Client: The target is a Retrotransposon Copia-like N-terminal domain-containing protein from asterids.

Target sequence: MSPYYLYASGNPGQIYVSELLHDGNYGEWVNDMANALFAKNKIEFVDGTIQKPAANSPDLGHWMRGDAMVKGWLKSAMDKEIRSSVRYAKTAREIWVDLEERFGKVNAPRAYD

Starting minibinder: SNYDASYDNYKLFMGVLKAVRETGASTFEEIKALAEEVLAELGIDMTDEEIDAFVEKFMKLLQ

Structure prediction before any mutation:
Amino acid sequence: MSPYYLYASGNPGQIYVSELLHDGNYGEWVNDMANALFAKNKIEFVDGTIQKPAANSPDLGHWMRGDAMVKGWLKSAMDKEIRSSVRYAKTAREIWVDLEERFGKVNAPRAYD
Amino acid sequence: SNYDASYDNYKLFMGVLKAVRETGASTFEEIKALAEEVLAELGIDMTDEEIDAFVEKFMKLLQ
């Protein structure tokens, strides 16, 4: 079926991340995931540059398939507990923003006073 | 080392992607100049060799 399976600790697939997302590895995970999404031309589904088209748009079906694909990839690359916490997100963008809000606040090495 | 270099690389990648979209930059030199601007904005130090490696990888992903 889809060649898009992400590697998660020994599982076969087309897209590889080194580990499932867990507490402590967000920077490595998000970097690998962003590169993978970019290589598959799907990063627009998480970076805010593409919006769900209007209900009567000829692009709606394409968007829905891309969003579902990216949501699936994101969830399959997560630890069980984190996956459960994003279960009800409507879009891949919502998952991405939620993860960044939860894990992405530490970005400066200057906290060593 | 206690820095999160991977998260820094992620921020650089997303910043450069945005800048490339906004400017239409397409050459190694143009994208490298954008990467240097984004690094300065983020306060991230990288060697010239690391910047070159980033730009090479970024351009391969565009293909």

Consultant: All structures and binding effects here are computational predictions, not experimental measurements.

Client: In the binder's first helix, Tyr3 has no steady contact and Asp4 grazes target Gly27 and Glu28. Does p.Tyr3Leu + p.Asp4Glu improve recognition?

Consultant: No, predicted recognition worsens. Leu3 reaches target Asn25 and Glu28, while Glu4 only brushes Lys105. A greasy leucine may suit this polar patch poorly, though either substitution could be responsible.

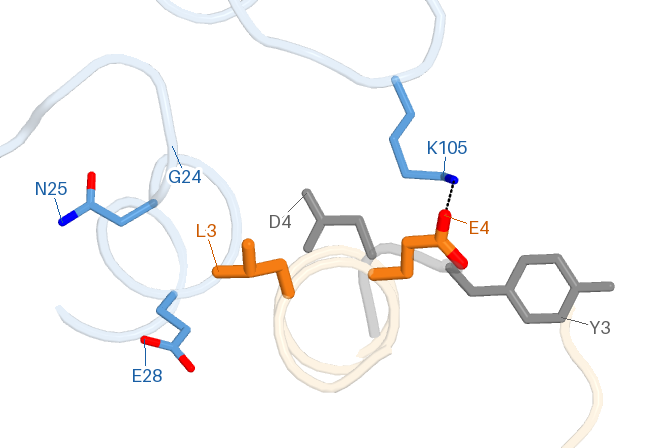
p.Tyr3Leu + p.Asp4Glu near target Asn25, Glu28 and Lys105, with the old binder overlaid on the new pose (old side chains gray, new orange, target blue). Here and below, any dashes link polar atoms that lie close in one sampled model; the discussion ignores those that don't recur across predictions.

Client: Further along, Lys11 grazes target Asn107, and Phe13 rests on Ala34 and Phe38. Does p.Lys11Arg + p.Phe13Leu outperform the baseline?

Consultant: Yes, it is predicted to, and becomes the baseline. Arg11 skims target Ala111, and Leu13 adds Asn35, which binder Leu61 loses. Binder Phe58 now meets target Phe38. Perhaps the smaller leucine lets the helices settle closer, but its contribution isn't isolated.

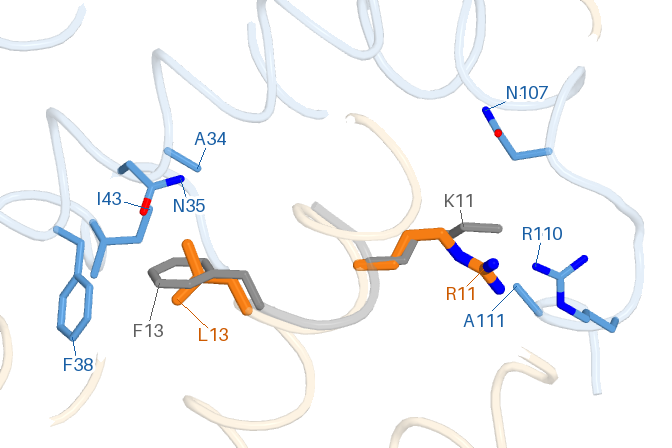
p.Lys11Arg + p.Phe13Leu with target Ala34, Asn35, Phe38 and Ala111.

Client: Binder Asp4 brushes target Gly27, Glu28 and Asn107; Asp8 has no lasting partner. Is the effect of p.Asp4Glu + p.Asp8Thr on affinity positive, negative or null?

Consultant: Negative, as modelled. Neither new residue holds a contact, and the binder shifts, bringing its Tyr3 onto target Tyr26 and Gly27. The contacts offer no clear explanation.

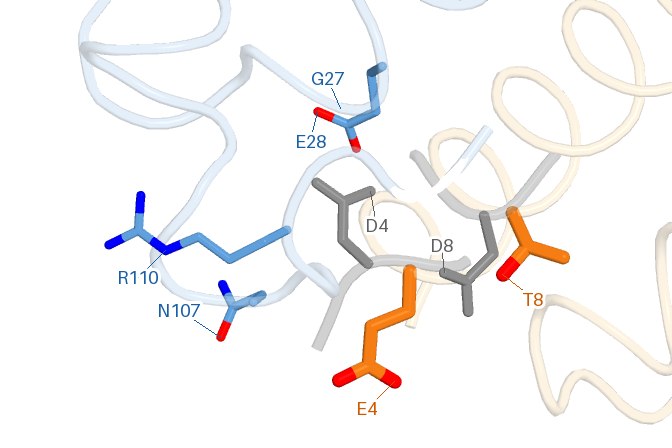
p.Asp4Glu + p.Asp8Thr near target Gly27, Glu28 and Asn107.

Client: Binder Tyr10 lies against target Val30, Asn31, Ala34 and Trp96, hydrogen-bonding to Trp96 and, through backbone, Asn31. Lys57, in the third helix, grazes target Asn35. Might p.Tyr10Ala + p.Lys57Leu weaken binding?

Consultant: Yes, predicted binding is far weaker, with no reliable placement on the target. Removing such a well-connected ring is the likelier cause.

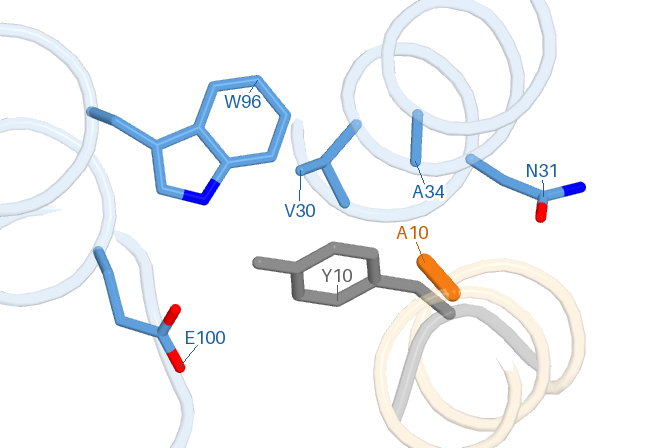
p.Tyr10Ala with target Val30, Asn31, Ala34 and Trp96.

Client: Binder Ser6 touches target Glu28, Met14 touches Ile43 and Asp47, and third-helix Phe58 touches Phe38. Does p.Ser6Leu + p.Met14Tyr + p.Phe58Met improve recognition?

Consultant: No, computed recognition worsens sharply, and no convincing complex emerges. Extra bulk at 6 or 14 may crowd the interface.

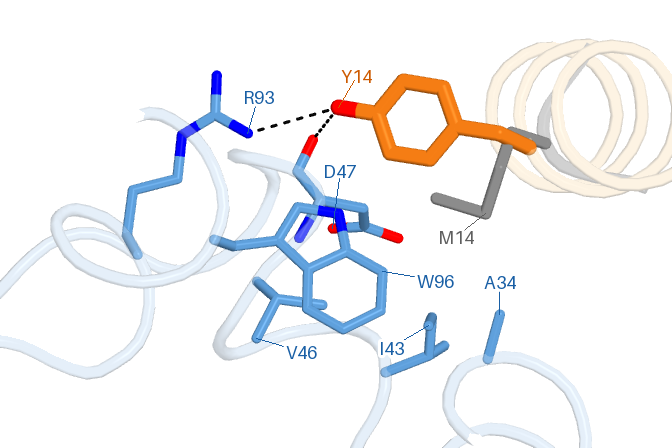
p.Met14Tyr with target Ile43, Asp47 and Trp96.

Client: Binder Leu13, Leu17 and Phe58 surround target Phe38, with Leu13 also on Ala34 and Asn35, and Leu17 on Ile43. Does p.Leu13Phe + p.Leu17Phe + p.Phe58Tyr beat the baseline?

Consultant: No, it is expected to underperform badly. All three still reach target Phe38, but position 13 loses Asn35 and binder Leu61 trades Ala39 for Asn35. Three larger side chains probably overfill this cluster.

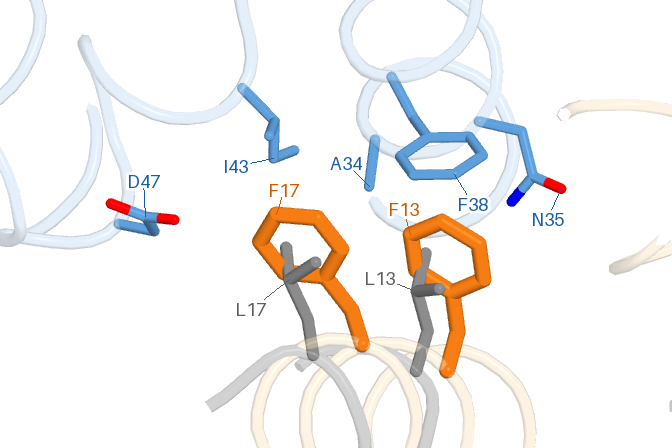
p.Leu13Phe + p.Leu17Phe with target Ala34, Phe38 and Ile43.

Client: Binder Ser1 is free and Ser6 meets target Glu28. Tyr7 covers target Tyr26, Gly27, Val30 and Asn107, hydrogen-bonding to Glu100. How does p.Ser1Phe + p.Ser6Gln + p.Tyr7Gly affect affinity?

Consultant: The predicted effect is strongly negative, leaving the binding position uncertain. Glycine removes Tyr7's ring and hydroxyl and tends to loosen helices, making it the leading suspect.

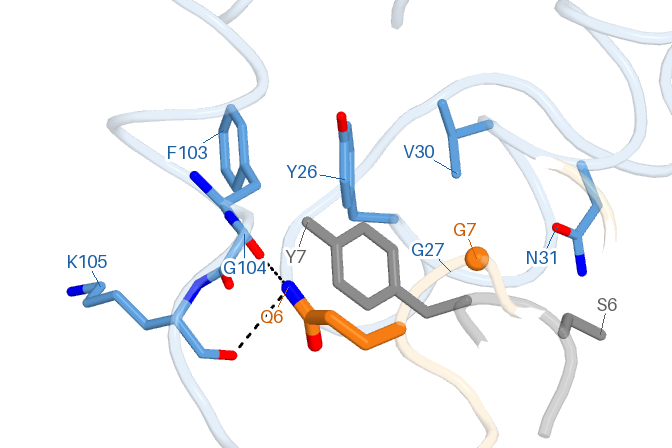
p.Ser6Gln + p.Tyr7Gly with target Tyr26, Gly27 and Val30.

Client: Binder Tyr3 still lacks a steady partner. I wonder whether p.Tyr3Asp makes a weaker binder.

Consultant: Not weaker; predicted stronger, in fact, and it becomes the baseline. Asp3 nestles against target Asn25, Gly27 and Glu28, hydrogen-bonds to the backbone of the latter two, and forms a salt bridge with Lys105. Binder Asp4 also pairs with that lysine, and Tyr7 leans on it. The short carboxylate seems to cap the start of a target helix, outweighing repulsion from Glu28.

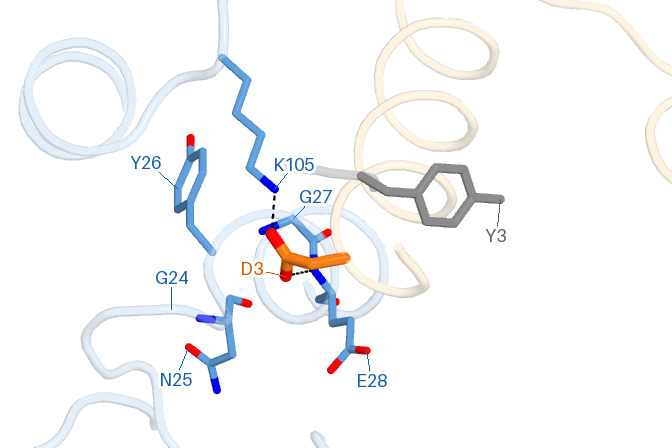
p.Tyr3Asp with target Asn25, Gly27, Glu28 and Lys105, the old binder overlaid on the new pose.

Client: Binder Tyr10 hydrogen-bonds to target Trp96, Lys57 skims Asn35, and Phe58 contacts Phe38. Does p.Tyr10Phe + p.Lys57Glu + p.Phe58Met improve recognition?

Consultant: No, modelled recognition declines. Phe10 keeps the packing but loses the Trp96 hydrogen bond, Glu57 touches nothing steadily, and Met58 stays on target Phe38. The missing hydroxyl plausibly contributes.

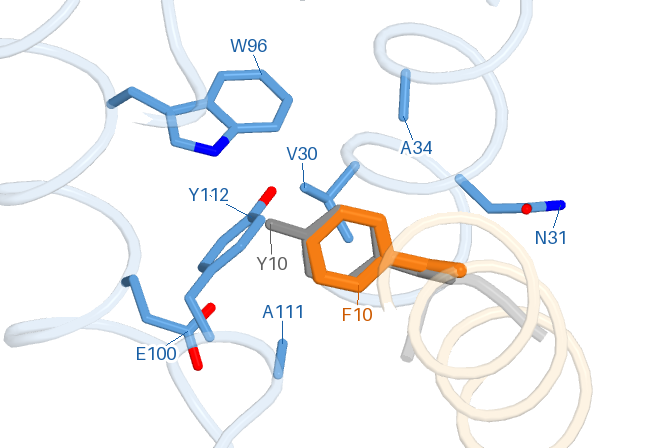
p.Tyr10Phe with target Val30, Asn31, Ala34 and Trp96.

Client: Binder Tyr7 contacts target Tyr26, Gly27, Val30, Glu100 and Lys105, while the binder's loop residue Gly43 contacts nothing. Does p.Tyr7Gly + p.Gly43Ser outperform the baseline?

Consultant: No, it falls far behind in the predictions. Gly7 only grazes the target, and Ser43 stays free. The binder shifts: its Asn9 gains target Asn31 and Asn35, but Asp3 loses several contacts. Tyr7 probably holds this end in place.

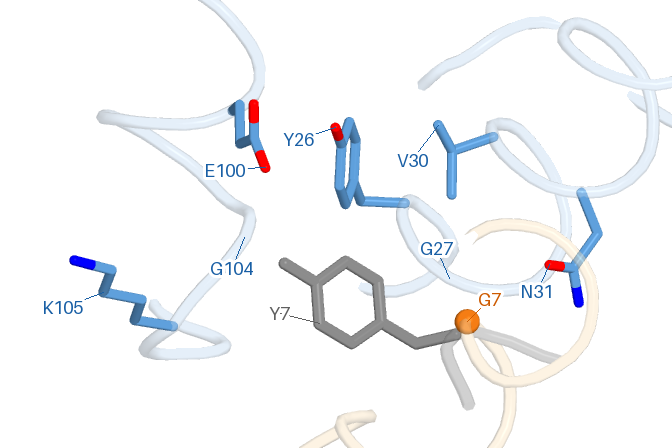
p.Tyr7Gly with target Tyr26, Val30, Glu100 and Lys105.

Client: Binder Asp3 and Tyr7 share target Gly27 and Lys105, and Ser6 meets Glu28. What is the effect of p.Asp3Phe + p.Ser6Asn + p.Tyr7Asp on affinity?

Consultant: Very negative, computationally, with no trustworthy arrangement. Two well-connected side chains go at once, and Asp7 might repel target Glu100.

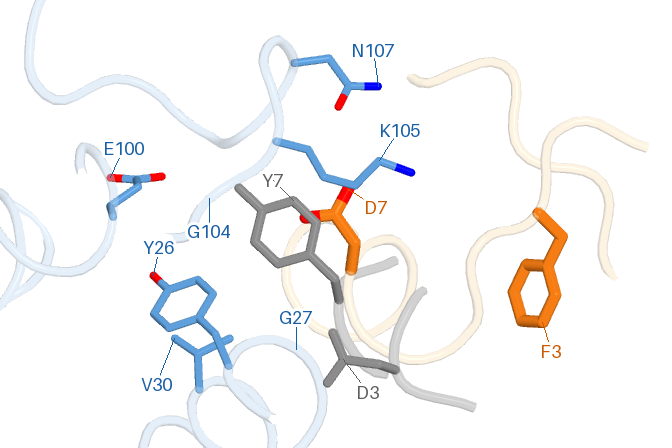
p.Asp3Phe + p.Tyr7Asp with target Gly27, Glu100 and Lys105.

Client: Binder Tyr10 bonds to target Trp96; Arg21, late in the first helix, salt-bridges Asp47 and touches Thr49. Would p.Tyr10Phe + p.Arg21Glu weaken binding?

Consultant: Yes, expected binding is much weaker, and no dependable pose appears. Phe10 still docked earlier, so I suspect the charge reversal facing target Asp47 adds to the damage.

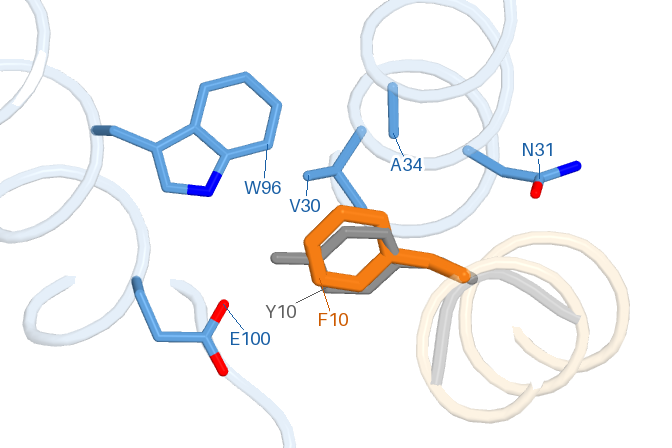
p.Tyr10Phe with target Val30, Asn31 and Trp96, the variant overlaid on the earlier pose.

Client: Binder Asp4 pairs with target Lys105, and Phe58 rests on Phe38. Does p.Asp4Gly + p.Phe58Leu improve recognition?

Consultant: No, predicted recognition drops. Gly4 gives up the salt bridge, while Leu58 still reaches target Phe38. The lost charge or the lost ring could explain it.

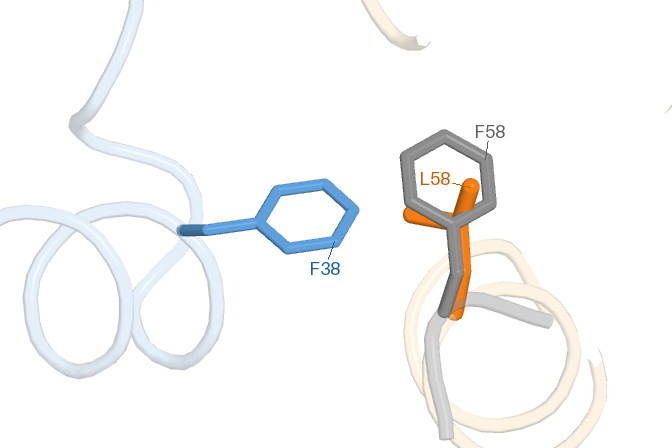
p.Phe58Leu beside target Phe38.

Client: Binder Asp3 bonds to the target's backbone and Lys105. Does p.Asp3Phe alone outperform the baseline?

Consultant: No, it is computed to underperform. Phe3 lies against target Tyr26, Gly27 and Lys105, but packing apparently cannot replace the hydrogen bonds and salt bridge.

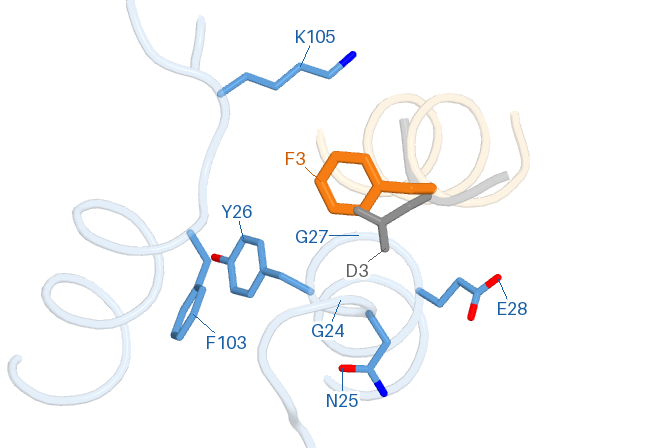
p.Asp3Phe with target Tyr26, Gly27, Glu28 and Lys105.

Client: Glu41 and Leu42, in the binder's second helix, have no steady target contacts. Is the effect of p.Glu41Phe + p.Leu42Met positive, negative or null?

Consultant: Essentially null for predicted affinity, so the baseline stays. Neither replacement engages the target, which likely explains it.

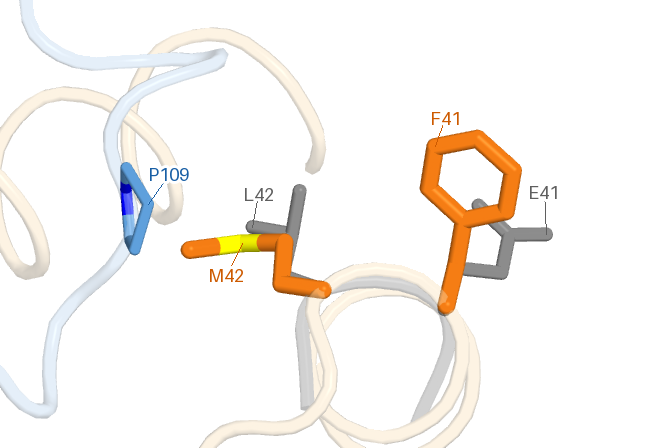
p.Glu41Phe + p.Leu42Met with target Pro109.

Client: Binder Ser6 touches target Glu28, loop residue Met46 is free, and third-helix Leu61 meets target Phe38 and Ala39. Does p.Ser6Ala + p.Met46Lys + p.Leu61Asn make a weaker binder?

Consultant: No, a stronger one by prediction, and it becomes the baseline. Ala6 and Asn61 keep the same partners and Lys46 has none, so contacts don't explain the gain. Alanine may steady the helix, but no substitution is isolated.

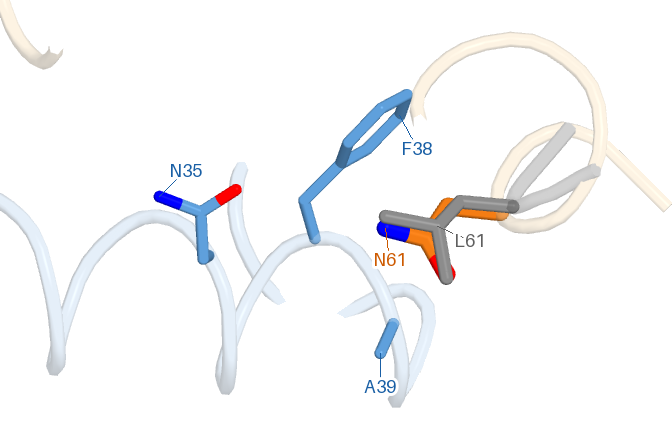
p.Leu61Asn with target Asn35, Phe38 and Ala39.

Client: Which design is best overall?

Consultant: That one, predicted to bind far better than the start, with a confidently modelled interface. It carries p.Tyr3Asp + p.Ser6Ala + p.Lys11Arg + p.Phe13Leu + p.Met46Lys + p.Leu61Asn.

Final sequence: SNDDAAYDNYRLLMGVLKAVRETGASTFEEIKALAEEVLAELGIDKTDEEIDAFVEKFMKNLQ

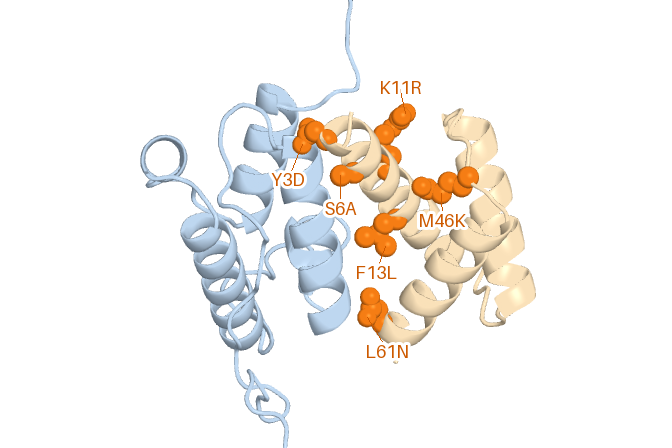
The final complex, target pale blue and binder pale orange, with side chains that differ from the start as orange spheres.

Client: What does this target want from a binder?

Consultant: The predictions favor a first helix that carries most of the interface. It begins with aspartates at 3 and 4 facing target Lys105, Asp3 also bonding to the target's backbone; this is the only gain traced to a single substitution. A small residue suits 6. Tyrosines at 7 and 10 supply both packing and hydrogen bonds, to target Glu100 and Trp96. Binder Leu13, Met14 and Leu17, backed by third-helix Phe58 and Leu62, cover the hydrophobic patch at target Phe38 and Ile43, and Arg21 complements target Asp47.

Though mostly from combined substitutions, the results argue against hydrophobic residues at 3, losing either tyrosine, extra bulk at 6 or around target Phe38, and negative charge at 21.